# Nanobody substitutions against a bacterial MaoC-like domain

The nanobody covers a patch of a bacterial MaoC-like domain-containing protein where strands and loops meet the end of a helix. Aromatic and aliphatic side chains form its middle, with charged residues around the rim. Every complex described here is a model, and every binding outcome is a prediction drawn from such models.

Target: MQTPPNSWLPLEEFRITPEGRWETRGRFGSHSEWFSGHFDECPLVPGVALLSLAVETVIRQALGTERILKISGFSRVRFKHLVFPDEELVISVAAMTQDPKAELDFYLTCHGEPVVQGLLKVTEEICF

Starting nanobody: QVQLVESGGGLVQPGGSLRLSCAASRSSIRHYGAGWYRQAPGKERESVASHPPDGTTSYADSVKGRFTISRDNAKNTVYLQMNSLKPEDTAVYYCTTSRILRPGPSWGQGTQVTVSS

Structure prediction before any mutation:
């Protein structure tokens, strides 16, 4: 099953910050399927779309093809700022501990302002 | 715990080229993100180029089209090919690696690049 084209979740400009965080950039275009059947006069990026960008960052940018990493959920998610189509988002992800039930701290910013943050729960599967 | 050693720096004239190497040991870097940073005197360390495990690279605007990051997993080494060098590229260049499920990056000791007539 193919993932949607990058026009939905265009993840670009991967960088390792000095603190070891994995950082990417993305945005949602105004013609994106995320806005189909929603508000014509005042479109907003849905919260679930913002969370999907965080998940995609982990799946696409953080993992090699030989590792299996399961995303089991989110916790402590806080939405702080509205996001409109075509605004650039910076996605930042890092491990909190080296715990086997690893939680990845994530946040997204827009124009330097926090828009959502939380913990992404992950499990690394062992292949035999 | 990945150990990183940079090499390949030196003195070069404007317009010249250098290839920096970052040899990794103690662990394979196959699944690590890699990056090059630089720090000029009196300035903060800045990102120059990055290479995620999946191969999509990125560059600072000031070096796009002139620098290329690459990796050779068989040699456990990350490279920075630097072409069309300018005096403003003068800096200590540092290699870094990181893996998403591990806190903190690994850093090398740095290698000096000087671009001068």
């Amino acid at each position: 099953m193919q993932t949607p084209p990058n026009s939905w979740l265009p993840l670009e400009e991967f960088r390792i910050t000095p603190e070891g965080r994995w950082e990417t950039r993305g945005r949602f275009g105004s013609h994106s399927e995320w806005f189909s059947g929603h508000f014509d006069e005042c479109p907003l990026v849905p919260g679930v779309a913002l969370l999907s960008l965080a998940v995609e960052t982990v799946i696409r940018q953080a993992l090699g093809t030989e590792r299996i990493l399961k995303i089991s959920g989110f916790s402590r998610v806080r939405f702080k700022h509205l996001v409109f189509p075509d605004e650039e988002l910076v996605i930042s992800v890092a491990a909190m501990t080296q715990d086997p039930k690893a939680e990845l701290d994530f946040y997204l910013t827009c124009h330097g302002e926090p828009v959502v943050q939380g913990l992404l729960k992950v499990t690394e599967e062992i292949c035999f | 715990q990945v150990q990183l050693v940079e090499s390949g720096g030196g003195l070069v004239q404007p317009g010249g080229s250098l290839r920096l190497s970052c040899a990794a040991s103690r662990s394979s870097i196959r699944h690590y993100g890699a990056g090059w940073y630089r720090q000029a005197p009196g300035k903060e360390r800045e990102s120059v180029a990055s290479h995620p495990p999946d191969g999509t690279t990125s560059y600072a605007d000031s070096v796009k089209g002139r620098f290329t990051i690459s990796r050779d997993n068989a040699k456990n080494t990350v490279y920075l090919q630097m072409n069309s060098l300018k005096p403003e590229d003068t800096a200590v260049y540092y290699c870094t690696t990181s893996r998403i499920l591990r806190p903190g990056p690994s850093w090398g000791q740095g290698t000096q690049v000087t671009v001068s007539s």

Numbering runs sequentially along each chain, without an antibody scheme. Substituted positions belong to the binder, and the residues they contact belong to the target. Each round modifies the parent sequence, the best design so far.

## Round 1: H31N/S58H/P105N

H31 in CDR1 rests on target E66 and R67. S58 in CDR2 touches E13 and hydrogen-bonds to the F14 backbone, while P105 in CDR3 lies against E19 and G20. Predicted binding decreases sharply. No reliable pose emerges, and the loss cannot be assigned to one substitution.

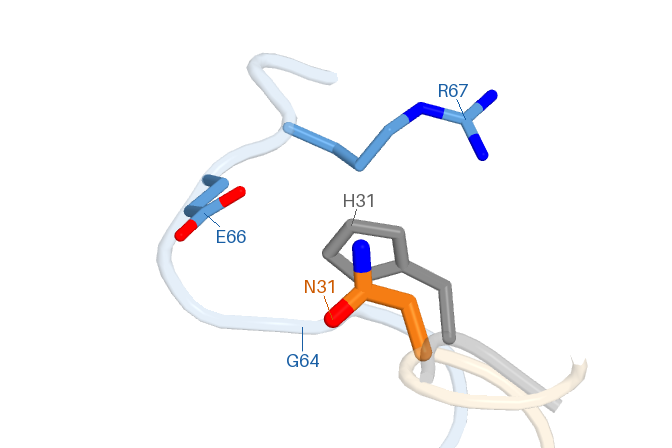
H31N overlaid on the parent pose near G64, E66 and R67, with the old side chain gray, the new one orange and target residues blue. Dashes in these pictures mark polar contacts in a single prediction; some don't hold up in repeat predictions, and the text doesn't count them.

## Round 2: S98I/R99D/L101Y

In CDR3, S98 touches target I16 and hydrogen-bonds to W22 and the G20 backbone. R99 sits near the like-charged R67, and L101 contacts E124. The combination appears highly detrimental to modelled binding. Its placement is uncertain, but isoleucine cannot make serine's side-chain hydrogen bonds, which may contribute.

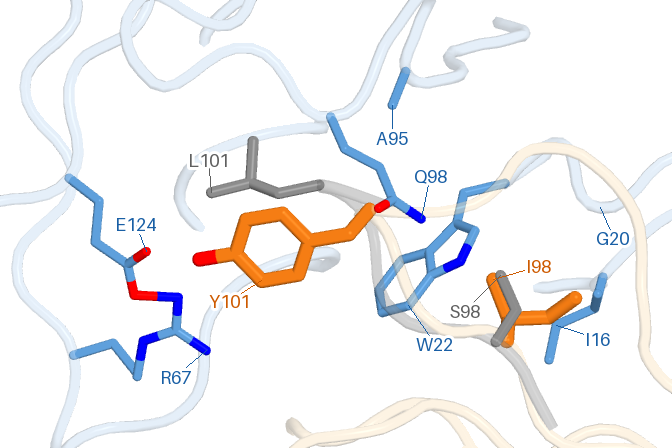
S98I and L101Y overlaid on the parent pose near target I16, G20, W22 and E124.

## Round 3: G33A

G33 in CDR1 only grazes target F14, I16 and W22. Predicted affinity goes up, and G33A enters the parent sequence. Alanine packs against all three, probably because its methyl fills a small hydrophobic gap. Binder P53 also gains contact with Q61, and L101 with L104.

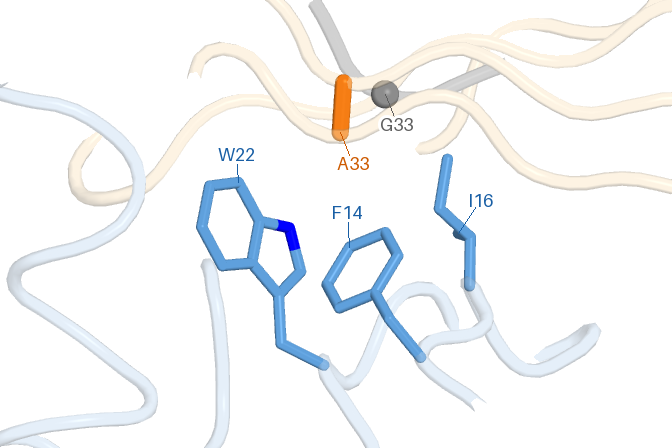
G33A beside target F14, I16 and W22.

## Round 4: G35K

G35 makes only glancing contact with target I16. Predicted affinity is severely compromised, and the complex has no dependable pose. A long, charged lysine probably finds neither room nor a partner beside this hydrophobic residue.

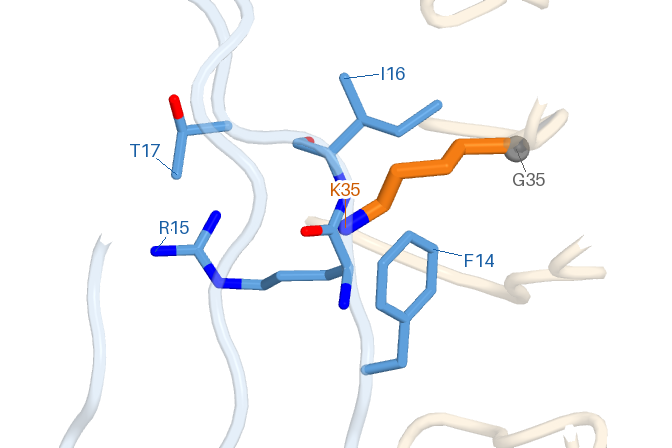
G35K overlaid on the parent pose near target F14, R15, I16 and T17.

## Round 5: R99Y/I100R

In the current parent, R99 forms a salt bridge with target E124 while remaining near R67. I100 nestles among W22, V58, Q61, L69, A95 and L104. The variant is predicted to bind far more weakly, with no settled pose. Burying a charge in that largely nonpolar pocket and losing the salt bridge could both be costly.

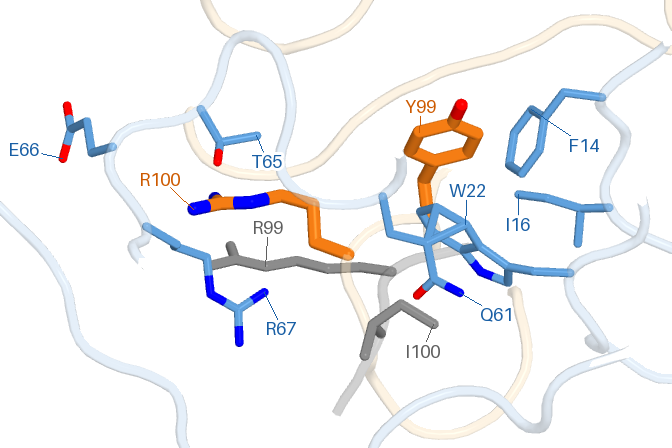
R99Y/I100R with target W22, Q61, E66 and R67.

## Round 6: S50G/S58A/L101P

Both CDR2 serines hydrogen-bond to the target F14 backbone, and L101 lies on L104, V122 and E124. Computed affinity is much lower than the parent's. No pose is trustworthy, though the substitutions strip away both hydroxyls, and proline may distort CDR3.

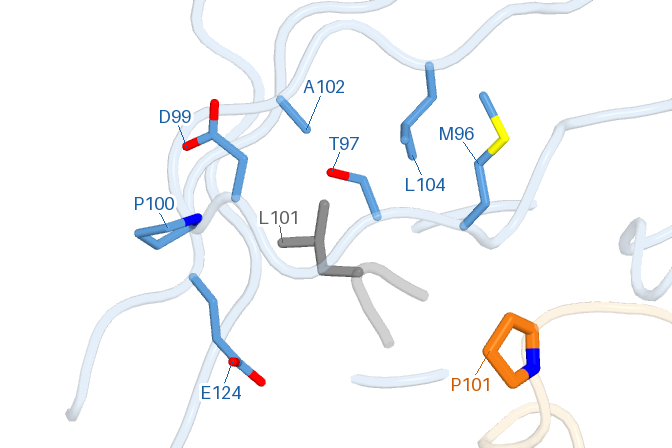
L101P overlaid on the parent pose near target A102, L104 and E124.

## Round 7: P105W

P105 sits against the target's E19–G20 turn. The predicted change in binding is a large decrease, and the model is unsure where the nanobody sits. Tryptophan may be too bulky for this spot.

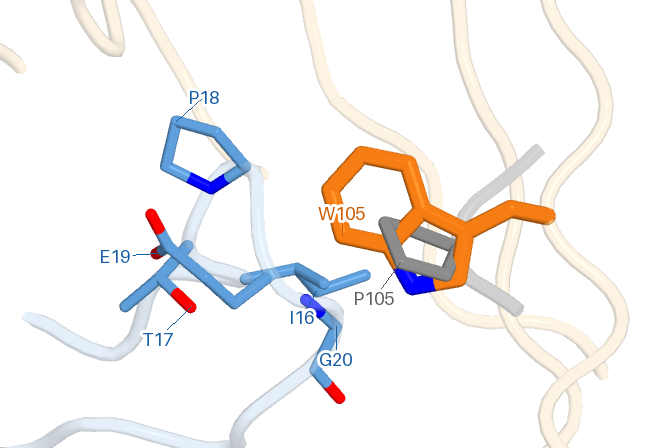
P105W beside target P18, E19 and G20.

## Round 8: A34L/S98W/R102I

A34 brushes target I16, S98 bonds to G20 and W22, and R102 pairs with E124 near R67. The set appears very damaging to predicted binding and yields no credible pose. Crowding around I16 and loss of the charge pair are both plausible causes.

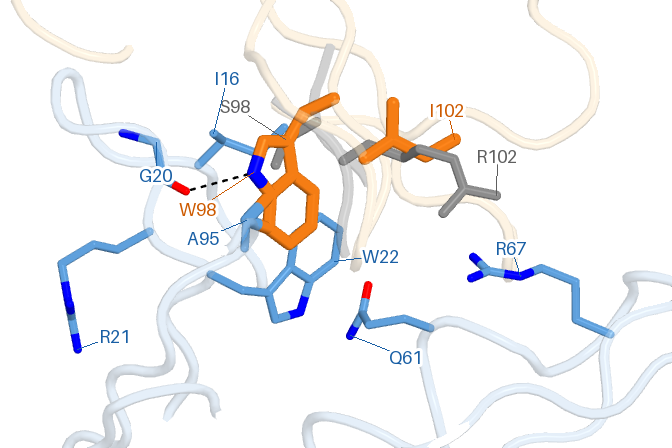
S98W and R102I with target I16, G20, W22 and R67.

## Round 9: H31L/A33F/S98E

H31 now touches target T65, A33 fits against F14, I16 and W22, and S98 adjoins it at I16 and W22. Predicted affinity goes down steeply, leaving the pose unresolved. Phenylalanine may overfill a methyl-sized gap, and glutamate would bring charge against a hydrophobic surface.

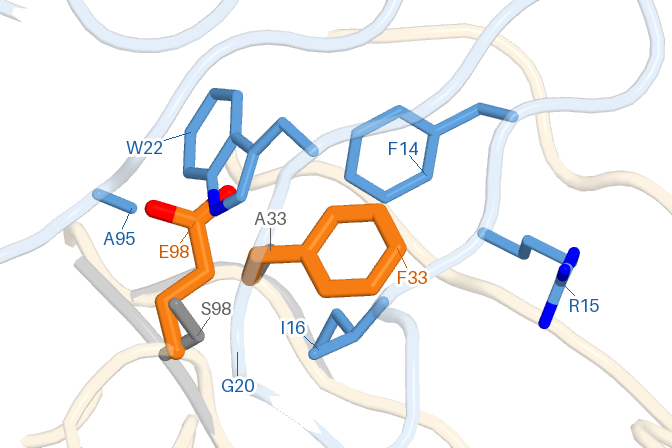
A33F and S98E overlaid on the parent pose near target F14, I16, G20 and W22.

## Round 10: S58L/S98N/P103T

S58 bonds to the target F14 backbone, S98 bonds to G20 and W22, and P103 scarcely reaches T97. Modelled affinity is badly compromised, with no convincing pose. Both serine sites may be too tight for larger residues, although neither is tested alone.

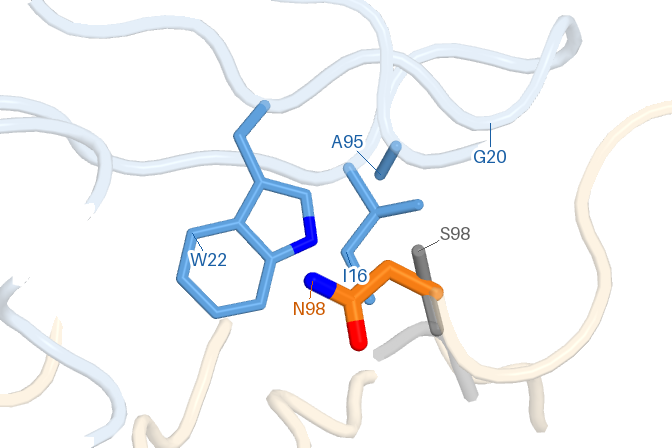
S98N overlaid on the parent pose near target I16, G20, W22 and A95.

## Round 11: I100D

I100 occupies the pocket lined by target W22, V58, L69 and L104. Against the parent, the variant is expected to bind far more weakly. No reliable pose remains, and this single substitution suggests that the pocket tolerates a buried carboxylate poorly.

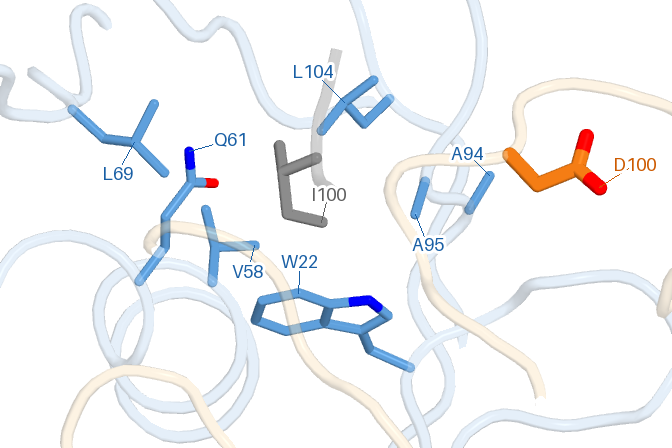
I100D overlaid on the parent pose near target W22, V58, L69 and L104.

## Round 12: P103R/P105R

P103 lightly touches target T97, and P105 rests on E19 and G20. Computed affinity is far lower, and the pose is uncertain. Replacing both prolines with long side chains may loosen CDR3 or crowd the turn, whatever attraction E19 offers.

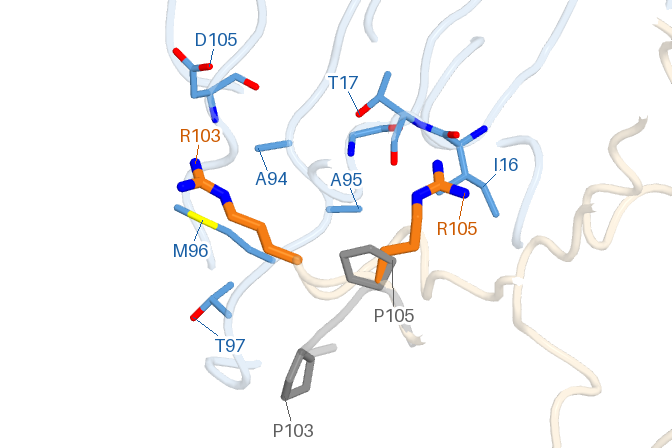
P103R/P105R overlaid on the parent pose near target T17, R21, A95 and T97.

## Round 13: R99H/I100W

R99 pairs with target E124, and I100 fills the pocket beside W22. Predicted binding decreases. H99 loses the salt bridge and only skims W22. W100 still contacts W22, V58, L69 and L104 and adds V122, but binder S50 loses its bond to the F14 backbone and L101 leaves L104. The large ring may shift its neighbours, though the lost charge pair could matter as much.

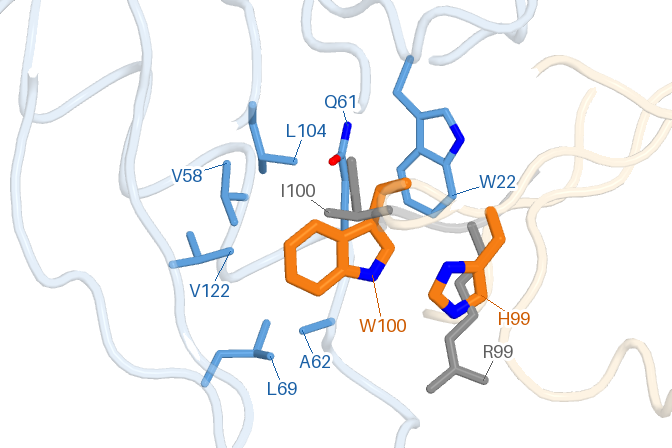
R99H/I100W with target W22, V58, L69, L104 and V122.

## Round 14: D54S/S58G/I100L

D54 in CDR2 touches target L63 and holds R60 through a salt bridge and a backbone hydrogen bond. S58 contacts E13 and F14, and I100 sits in the W22 pocket. The set appears beneficial to predicted binding, and all three substitutions carry forward.

S54 makes a backbone hydrogen bond with Q61, G58 barely meets E13 and F14, and L100 packs on W22 and L104. Binder S50 trades its F14 backbone bond for one to I16, and framework K64 gains a salt bridge with target E13. CDR2 may seat better with smaller side chains, but no substitution can be credited individually.

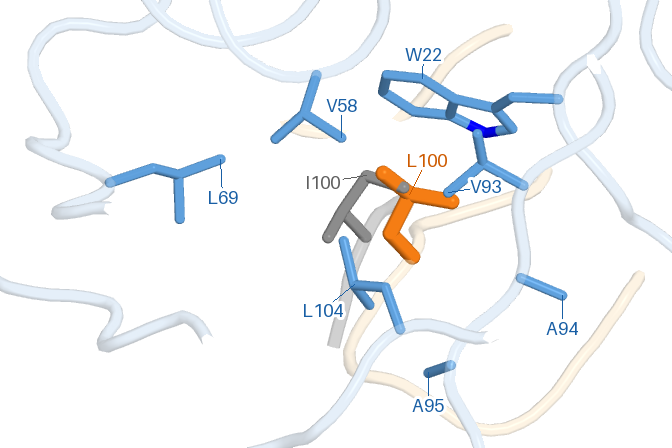
I100L with target W22, V58, L69 and L104.

## Round 15: P52A/P105A

P52 in CDR2 contacts target F14 and Q61, while P105 covers E19 and G20. Predicted affinity stays about the same, so the parent is retained. A52 keeps proline's contacts, and binder S54 gains a hydrogen bond to Q61. However, A105 only grazes the turn and A33 loses I16, so gains and losses may cancel.

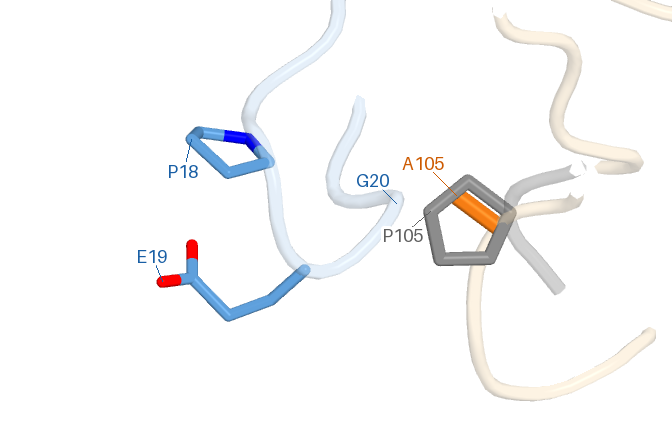
P105A beside target P18, E19 and G20.

## Round 16: H31N/P52A

H31 hydrogen-bonds to the target T65 backbone and touches T65 and R67, while P52 lies on F14 and Q61. Predicted affinity is improved, and both substitutions join the parent sequence.

N31 hydrogen-bonds to the side chain and backbone of E66, and binder R30 now bonds to the G64 backbone. A52 keeps its contacts, and S54 again engages Q61. The compact amide plausibly suits this polar loop. It is never tested alone, however, and round 1 shows that its benefit is not assured alongside other changes.

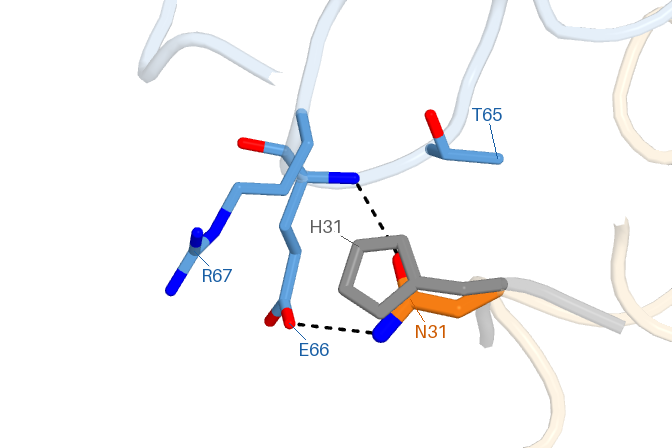
H31N beside target T65, E66 and R67.

## Round 17: N31H/G58N/S98A

N31 bonds to target E66, G58 now pairs backbone to backbone with F14, and S98 bonds to G20 and W22. The variant is predicted to bind much more weakly than the parent. H31 and N58 still touch the target but lose those hydrogen bonds. A98 bonds to W22 through its backbone, yet loses the G20 bond and the I16 contact. These losses probably outweigh a new backbone bond between binder L100 and target A95.

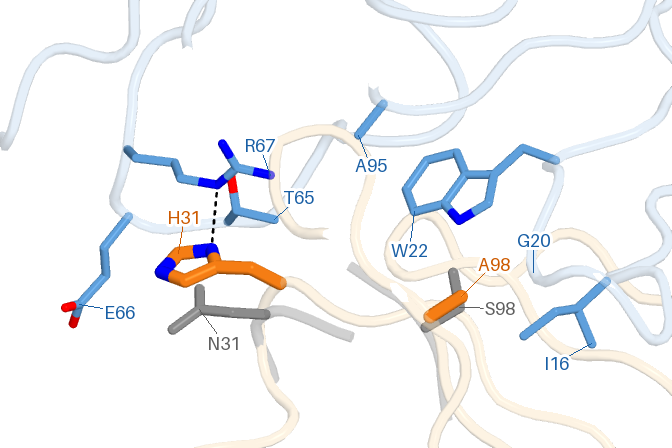
S98A and N31H with target I16, G20, W22, T65 and E66.

## The resulting design

The best design comes from round 16 and carries H31N/G33A/P52A/D54S/S58G/I100L. It is predicted to bind far better than the start, with a confidently modelled interface.

Sequence: QVQLVESGGGLVQPGGSLRLSCAASRSSIRNYAAGWYRQAPGKERESVASHAPSGTTGYADSVKGRFTISRDNAKNTVYLQMNSLKPEDTAVYYCTTSRLLRPGPSWGQGTQVTVSS

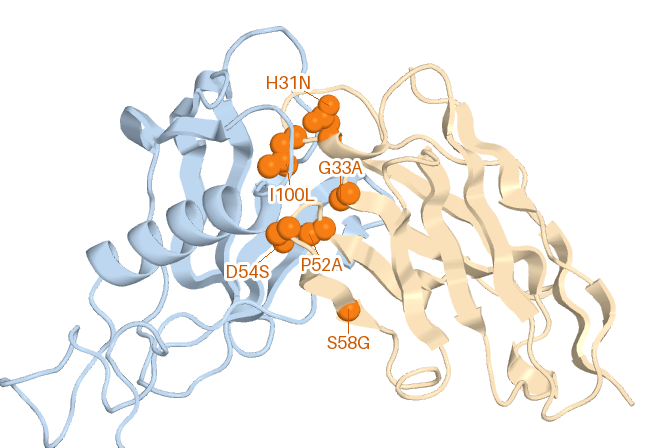
The final complex, with the target pale blue, the binder pale orange and side chains that differ from the start as orange spheres.

## What this target wants

The predictions favor a close fit over target F14, I16 and W22. Alanine at binder position 33 is the only gain isolated by a single substitution. Position 100 favors an aliphatic residue, leucine or isoleucine, against W22 and L104, with L101 packing alongside.

Polar contacts surround this core. Small CDR2 residues, including S50, S54 and G58, bond to the target backbone at I16, Q61 and F14 respectively. Binder N31 engages target E66, K64 pairs with E13, and R99 and R102 pair with E124. Serine is favored at 98: every variant replacing it fares much worse, though always with other substitutions present.

The models argue against charge at 100, lysine at 35 and tryptophan at 105. On evidence from combined substitutions only, they also disfavor bulky residues at 33, 58, 98 and 100, and removal of the CDR3 arginines.